# Mutating a nanobody against a DUF2513 domain-containing protein

The target is a DUF2513 domain-containing protein from Staphylococcus equorum.

Target sequence: MDYFKLYETILLALRNTEIDDGYKLMKHLSYDPYIQKLRSEKDEQIIKKDIFNVVDNALTDNVIKGTRNPTMDEPVYCFKGLSTKGHKYLDLLSDDSNFKKLKKFAKKQGASISAFSLNYLLDNLLQ

Starting nanobody, numbered sequentially rather than by an antibody scheme: EVQLVESGGGVVQPGGSLRLSCVASRITDGGISIAWYRQTPGNQRDWLATIGSSGRTNYADSVKGRFTVSRDNAKNTVYLQMNSLRPEDTALYYCRDFWVGYWGQGTLVTVSS

The two are predicted to dock like this:
């Protein structure tokens, strides 16, 4: 299960406030070593969908600051960095022991991790 | 910055075939993933097919079995072979860098009897 690694990767990118829109995010991620590994293993359409599922969840959960504006084509994203909660979650995800706990929880549930908000997972598994 | 230009559109009868071309100004390091889309007036662009940097291909269910995407790296070109064309395939067709790209002018395909 790589959802938590993907989430961490995206938060690391968006901590840099120069990455302030969806194009800059996708450009940054296209060169990221973890994303490059995924591109060799999985269909790129699935990876892109998973990235935007994480972004949408993070916006909804107030983990990242920004907006998602629908258009006739693809949504337009604007980003203003991580919230205070977002910085805390990045710190928790970067700890290997927390990362292992999240992976064990996801495996036991047998369900897509995207069915759970990050708030729920971190509040119920860590501390 | 890679520039992508679509071509090969035209008028064709139902059941016919066309091959669209997507020509890149250059191929970037690490490979480039190219996706084809189409758009009818008043609607969003629909994804059709992707050819990844590894050569892996993926198709929308609506075109699977009829459309084939391929790459000729020597010519910096990606092709969309469209077979068994139907009137509902009439649209403006675009290619784009799947990850980081802008929309071009597109190439018009008209399928009519």
């Amino acid at each position: 299960m790589d959802y938590f690694k993907l989430y961490e990767t995206i938060l690391l990118a968006l901590r840099n406030t120069e990455i302030d829109d969806g194009y800059k995010l996708m450009k940054h991620l296209s060169y990221d070593p973890y994303i490059q590994k995924l591109r060799s293993e999985k269909d790129e359409q699935i990876i892109k969908k998973d990235i935007f599922n994480v972004v949408d969840n993070a916006l909804t959960d107030n983990v990242i600051k920004g907006t998602r504006n629908p258009t006739m084509d693809e949504p337009v994203y604007c980003f203003k960095g991580l919230s205070t909660k977002g910085h805390k979650y990045l710190d928790l995800l970067s700890d290997d022991s927390n990362f292992k706990k999240l992976k064990k929880f996801a495996k036991k549930q047998g369900a897509s991790i995207s069915a759970f908000s990050l708030n729920y997972l971190l509040d119920n598994l860590l501390q | 910055e890679v520039q992508l230009v679509e071509s090969g559109g035209g008028v064709v009868q139902p059941g016919g075939s066309l091959r669209l071309s997507c020509v890149a100004s250059r191929i970037t390091d690490g490979g480039i993933s190219i996706a084809w889309y189409r758009q009818t007036p008043g609607n969003q662009r629909d994804w059709l097919a992707t050819i990844g940097s590894s050569g892996r291909t993926n198709y929308a269910d609506s075109v699977k079995g009829r459309f084939t995407v391929s790459r000729d790296n020597a010519k910096n070109t990606v092709y969309l072979q469209m077979n068994s064309l139907r009137p509902e395939d009439t649209a403006l067709y675009y290619c784009r860098d799947f990850w980081v790209g802008y929309w071009g002018q597109g190439t018009l395909v008209t399928v009519s009897s």

All structures and binding effects described here are computed predictions, not measurements.

## S33R/R56G/R96T

The S33R/R56G/R96T mutant is a poorer predicted binder than the starting nanobody, which remains the baseline. In that baseline, binder S33 hydrogen-bonds to target R39 and E44, while binder R56 and R96 form salt bridges with target D43 and E74, respectively. The mutant cannot be placed reliably on the target. Removing both bridging side chains may hurt, as may putting an arginine beside target R39.

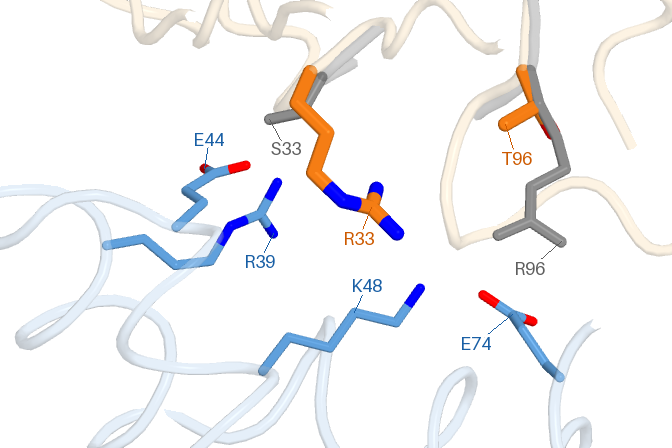
S33R and R96T overlaid on the baseline pose near target R39, E44, K48 and E74, with old side chains gray, new ones orange and target residues blue. The close-ups each come from a single predicted structure, whose polar contacts are dashed; some don't hold up in repeat predictions, and the text doesn't count them.

## R56Y/N58R

R56Y/N58R leaves predicted binding about the same, and the baseline is kept. Binder Y56 makes no lasting contact where arginine paired with target D43. However, binder R58 now forms a salt bridge with that aspartate, against which N58 only rested. One bridge plausibly compensates for the other.

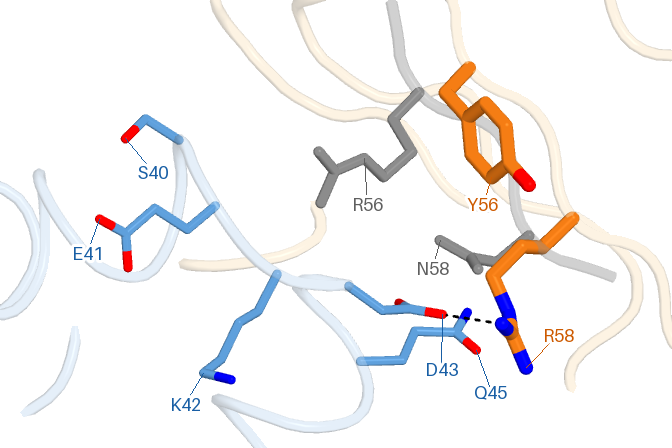
R56Y and N58R beside target S40, E41, K42, D43 and Q45.

## R56I/F98D

With R56I/F98D, the nanobody is a better predicted binder and becomes the new baseline. Binder I56 gives up the salt bridge to target D43 and only grazes target S40 and K42. Binder D98 trades the ring's packing against target E44, Q45 and K48 for hydrogen bonds to Q45, keeping a backbone bond to K48. Elsewhere, binder S53 gains hydrogen bonds to target E44. The new polar contacts may outweigh the losses, but neither mutation can be credited alone.

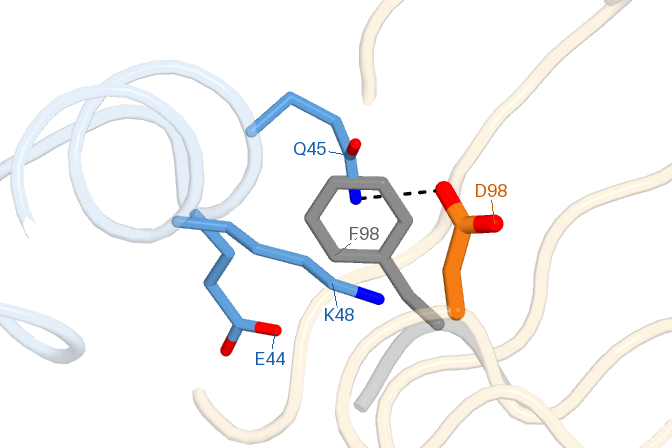
F98D beside target E44, Q45 and K48.

## T28V/T50I/D98F

T28V/T50I/D98F gives a better predicted binder, and all three mutations carry forward. The restored binder F98 loses aspartate's hydrogen bonds to target Q45 but again lies against target E44, Q45 and K48. Although polar at their tips, these side chains have hydrocarbon stems that can support a ring. Binder I50 lightly brushes target D43, E44 and Q45, where threonine had no persistent contact. Binder V28 loses threonine's faint contact with target Y31.

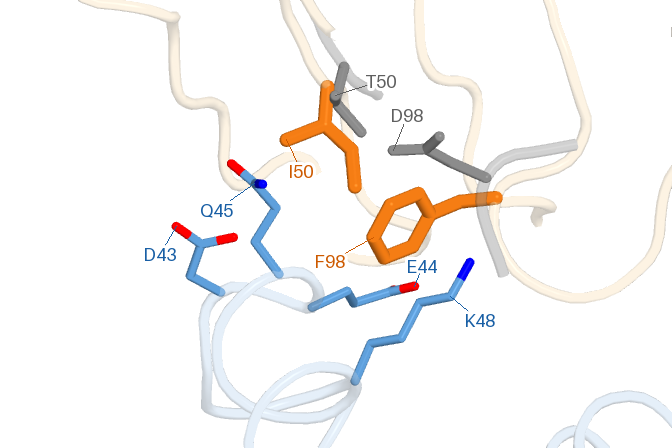
D98F and T50I near target D43, E44, Q45 and K48.

## I50T/F98W/V100G

The I50T/F98W/V100G mutant is a far poorer predicted binder and is discarded. Its bound position is uncertain, so only the old contacts offer clues. Glycine removes the binder V100 side chain that rested against target Y23 and K27, and tryptophan may fit less well where F98 met target E44, Q45 and K48. Binder I50 had only marginal contacts to lose.

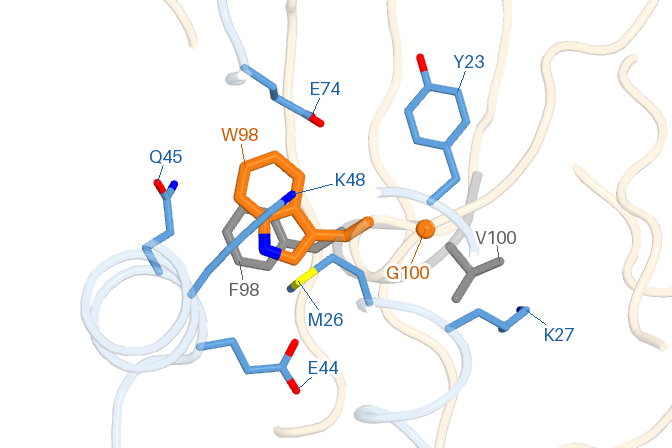
F98W and V100G with target Y23, M26, K27, E44, Q45 and K48.

## I56E/V100P/Y102Q

I56E/V100P/Y102Q makes a much poorer predicted binder, so the baseline stands. Previously, binder I56 contacted target K42, binder V100 met target Y23 and K27, and binder Y102 also leaned on Y23. No dependable complex emerges for the mutant. Polar replacements may weaken this packing, and proline may distort the binder's CDR3 loop.

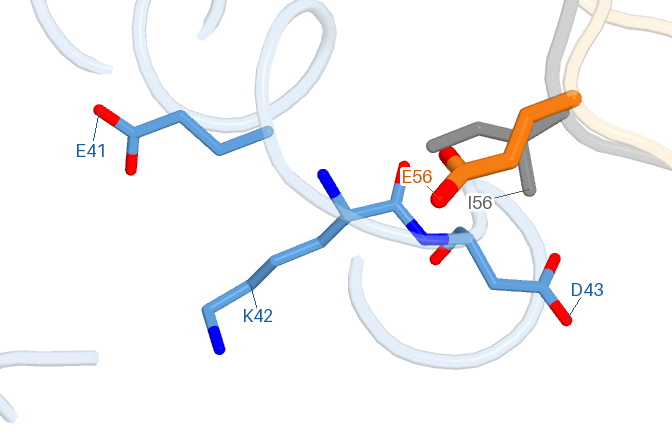
I56E overlaid on the baseline pose beside target E41, K42 and D43.

## S54Q/F98T/W99Y

Combining S54Q/F98T/W99Y yields a far poorer predicted binder, which is not kept. Baseline W99 nestles among target M26, L29, S30, I35, R39, I47 and I51 and hydrogen-bonds to target E44. Tyrosine probably fills this largely hydrophobic pocket less completely. The mutant also lacks the binder's F98 ring and its S54, which bonded to the backbone of target R39. With no trustworthy placement, these effects cannot be separated.

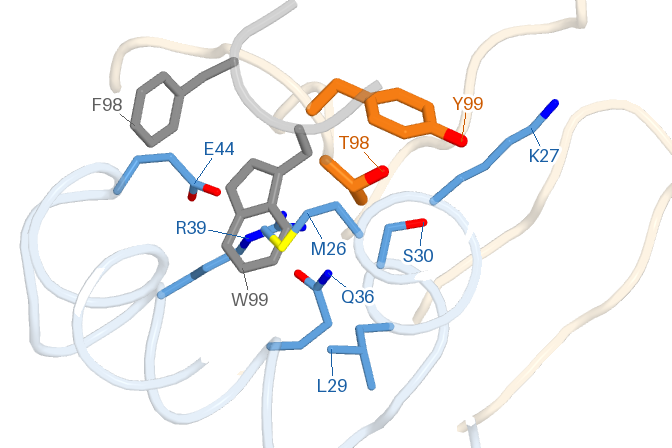
W99Y and F98T with target M26, L29, S30, R39 and E44.

## S33T/S53Y

The S33T/S53Y mutant is a better predicted binder and takes over as baseline. Binder T33 keeps serine's hydrogen bonds to target R39 and E44 and adds packing against E44, as its extra methyl group might allow. Binder Y53 loses a side-chain bond to target E44 but retains the backbone bond and lies against target R39. Added packing around preserved hydrogen bonds may explain the gain.

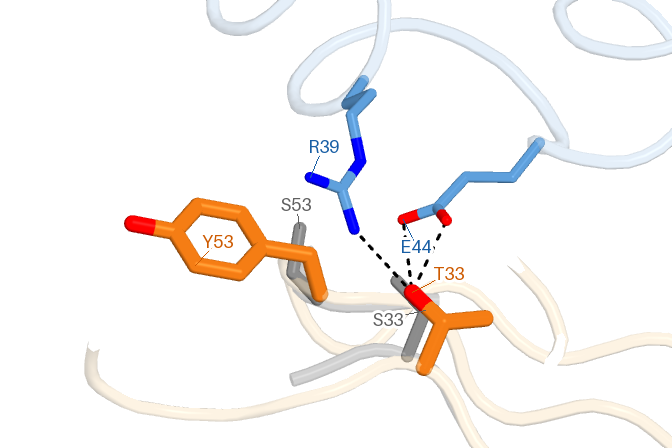
S33T and S53Y beside target R39 and E44.

## G52R/Y53T/N58D

G52R/Y53T/N58D produces a much poorer predicted binder with no reliable docking arrangement, and it is set aside. Binder G52 sat at the edge of target E44, perhaps with little room for arginine. Threonine removes the ring that binder Y53 laid against target R39. Binder N58 hydrogen-bonded to target D43, which would be expected to repel an aspartate.

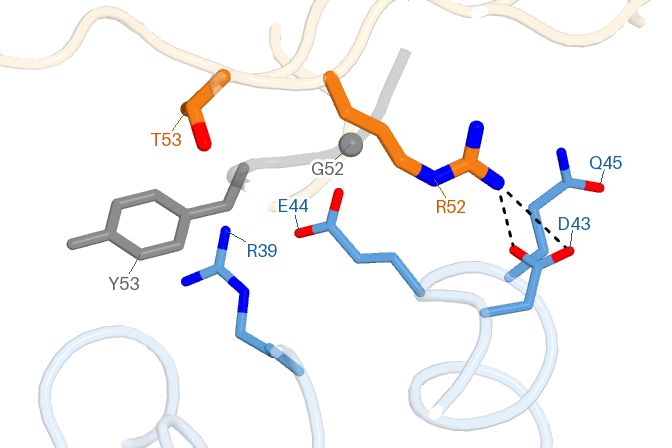
G52R and Y53T near target R39, D43, E44 and Q45.

## Y53E/S54G/Y102D

With Y53E/S54G/Y102D, the nanobody is a poorer predicted binder, and the baseline is unchanged. Binder E53 only skims target Q36, R39 and E44, losing tyrosine's packing and backbone bond. Binder G54 loses serine's contacts with target R39 and S40, and binder D102 no longer holds target Y23. A regained salt bridge between binder R45 and target D73 apparently cannot offset these losses.

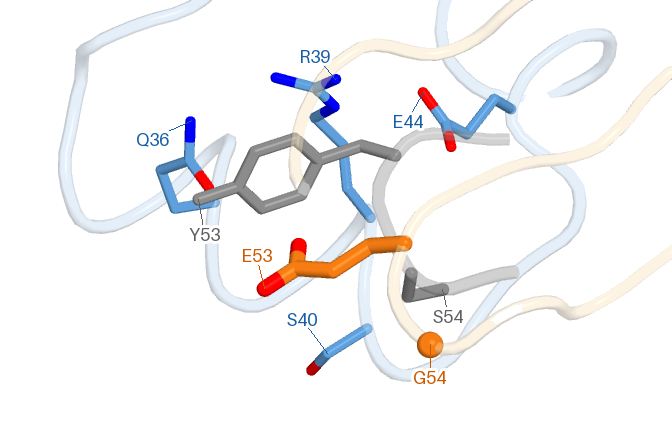
Y53E and S54G near target Q36, R39, S40 and E44.

## Y53S/G101D/Y102I

The Y53S/G101D/Y102I mutant is a better predicted binder and is adopted as the baseline. Binder S53 replaces ring packing with hydrogen bonds to target R39 and E44, and binder I102 preserves the contact with target Y23. Where glycine grazed target Y23 and K48, binder D101 presses against target E74 despite their like charges. Binder E1 also gains contacts with target Y23 and K27. The net gain may therefore conceal an unfavorable charge pairing.

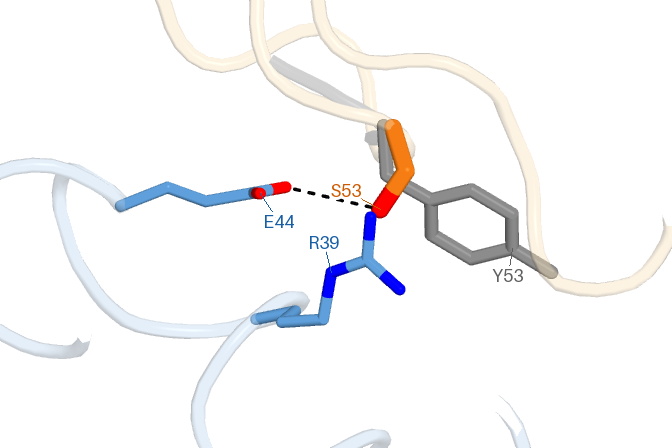
Y53S beside target R39 and E44.

## S54Q/N58H/D101K

S54Q/N58H/D101K results in a far poorer predicted binder and is dropped. Binder K101 replaces the like-charge pairing with a salt bridge to target D73 and a bond to the backbone of target E74. However, binder Q54 and H58 lose hydrogen bonds to target R39 and D43, respectively, and merely rest against the surface. Binder R45 also loses its bridge to D73, so the lysine may simply displace an existing partner.

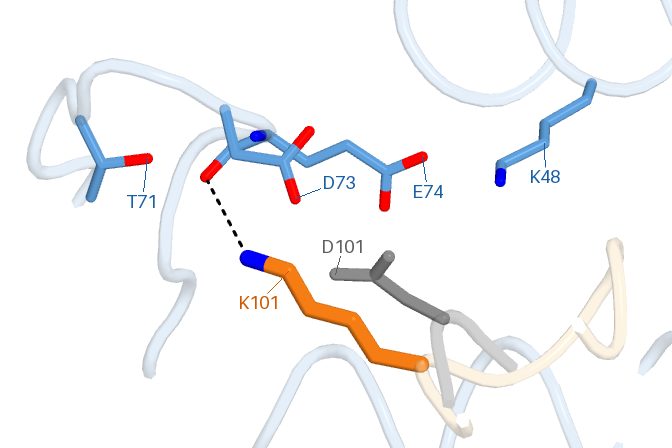
D101K near target K48, T71, D73 and E74.

## D101N

D101N alone makes a better predicted binder and is carried forward. Binder N101 still lies against target E74 but no longer shares its negative charge. Binder W103 gains a hydrogen bond to target D73, while binder E1 loses its contacts with target Y23 and K27. Because asparagine and aspartate are similar in shape, relief of repulsion is the likely explanation.

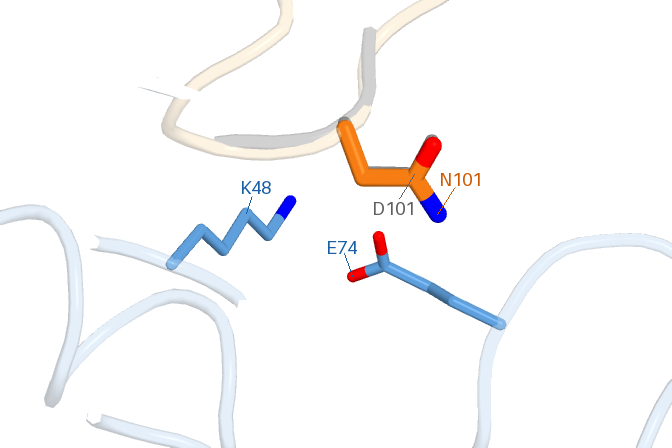
D101N beside target K48 and E74.

## G52V/I56V

The G52V/I56V mutant is a much poorer predicted binder and is not retained. Binder V52 brushes target Q45 instead of E44, and the shorter binder V56 loses isoleucine's packing against target E41 and K42. Binder T33 and S53 lose hydrogen bonds to target R39 and E44, respectively, suggesting that a side chain at position 52 disturbs its neighbors.

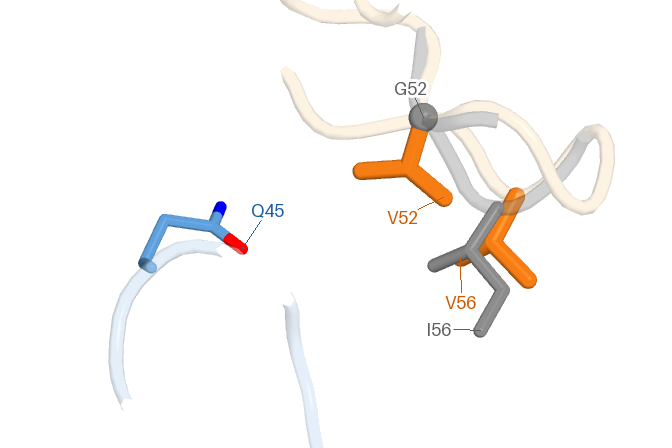
I56V and G52V near target Q45, with the old binder overlaid on the new pose.

## I50L/G52I/N58Y

I50L/G52I/N58Y gives a far poorer predicted binder, leaving the baseline in place. The nanobody shifts, and none of the new residues holds a stable contact. Binder I50's packing against target Q45 and binder N58's bond to target D43 disappear, as do the bonds from binder S53 to target E44. Extra bulk in CDR2 may prevent the loop from seating.

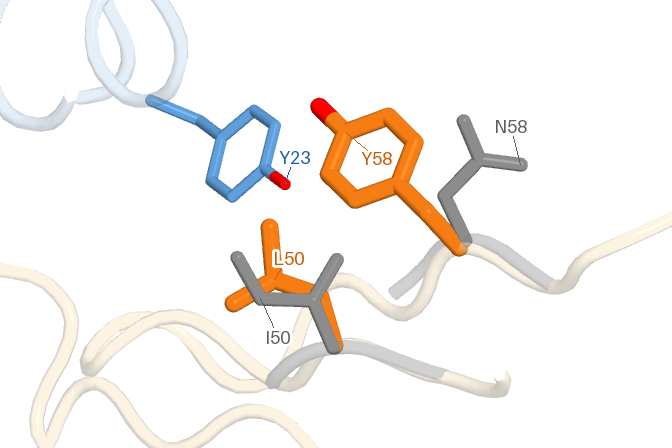
I50L and N58Y with target Y23, the old binder overlaid on the new pose.

## G52R/F98N

After G52R/F98N, the nanobody is a far poorer predicted binder, and neither mutation is kept. Binder R52 reaches target D43 in a shifted complex, in which binder W47 and I50 leave target Q45. Binder N98 keeps the backbone bond to target K48 but lacks the ring's packing. Every mutant replacing G52 has fared much worse, although none changes it alone.

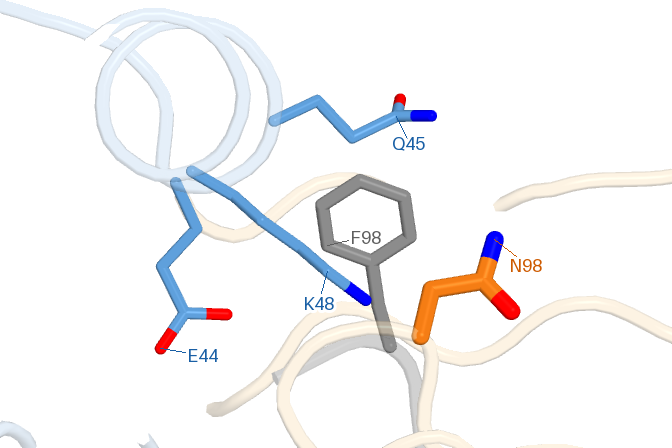
F98N beside target E44, Q45 and K48.

## I50T/I56R/F98W

The I50T/I56R/F98W mutant is a poorer predicted binder, so the baseline holds. Binder T50 has only a glancing contact with target Q45, and binder R56 exchanges packing against target E41 and K42 for a faint touch on D43, without its original salt bridge. Binder W98 keeps target Q45 and the backbone bond to K48 but loses packing against E44 and K48. A larger ring need not make more contact.

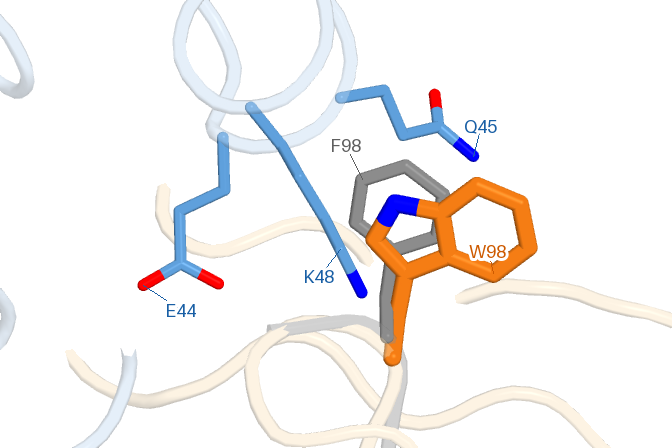
F98W beside target E44, Q45 and K48.

## T28V/S33T/T50I/R56I/G101N/Y102I

The best design overall is the baseline established by D101N. It carries these six net mutations and is a far better predicted binder than the starting nanobody, with a confidently modelled interface.

Final sequence: EVQLVESGGGVVQPGGSLRLSCVASRIVDGGITIAWYRQTPGNQRDWLAIIGSSGITNYADSVKGRFTVSRDNAKNTVYLQMNSLRPEDTALYYCRDFWVNIWGQGTLVTVSS

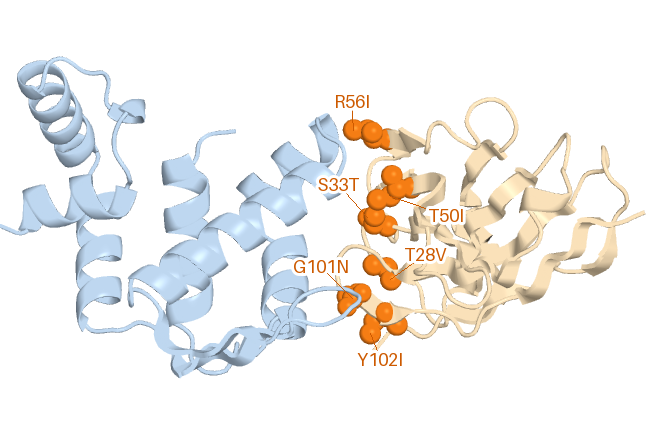
The final complex, with the target pale blue, the binder pale orange and side chains that differ from the start as orange spheres.

The predictions favor a hydrophobic CDR3 core: binder W99 among target M26, I35, I47 and I51, binder F98 across target E44, Q45 and K48, and binder V100 and I102 against target Y23. Aspartate at 98 appears in one improved mutant, but phenylalanine returns in a better one. At binder position 101, neutral asparagine is preferred to aspartate beside target E74, the only preference isolated by a single mutation.

Around this core, the predictions favor small hydroxyl side chains at binder positions 33, 53 and 54 to bond with target R39 and E44, although tyrosine is also accommodated at 53. Binder N58 supplies a hydrogen bond to target D43, and isoleucines at 50 and 56 cover target Q45, E41 and K42. On the less certain evidence of combined mutations, the predictions disfavor adding bulk at binder G52, shrinking W99 or V100, placing tryptophan at 98, or putting acidic residues at 56 and 58, near target E41 and D43.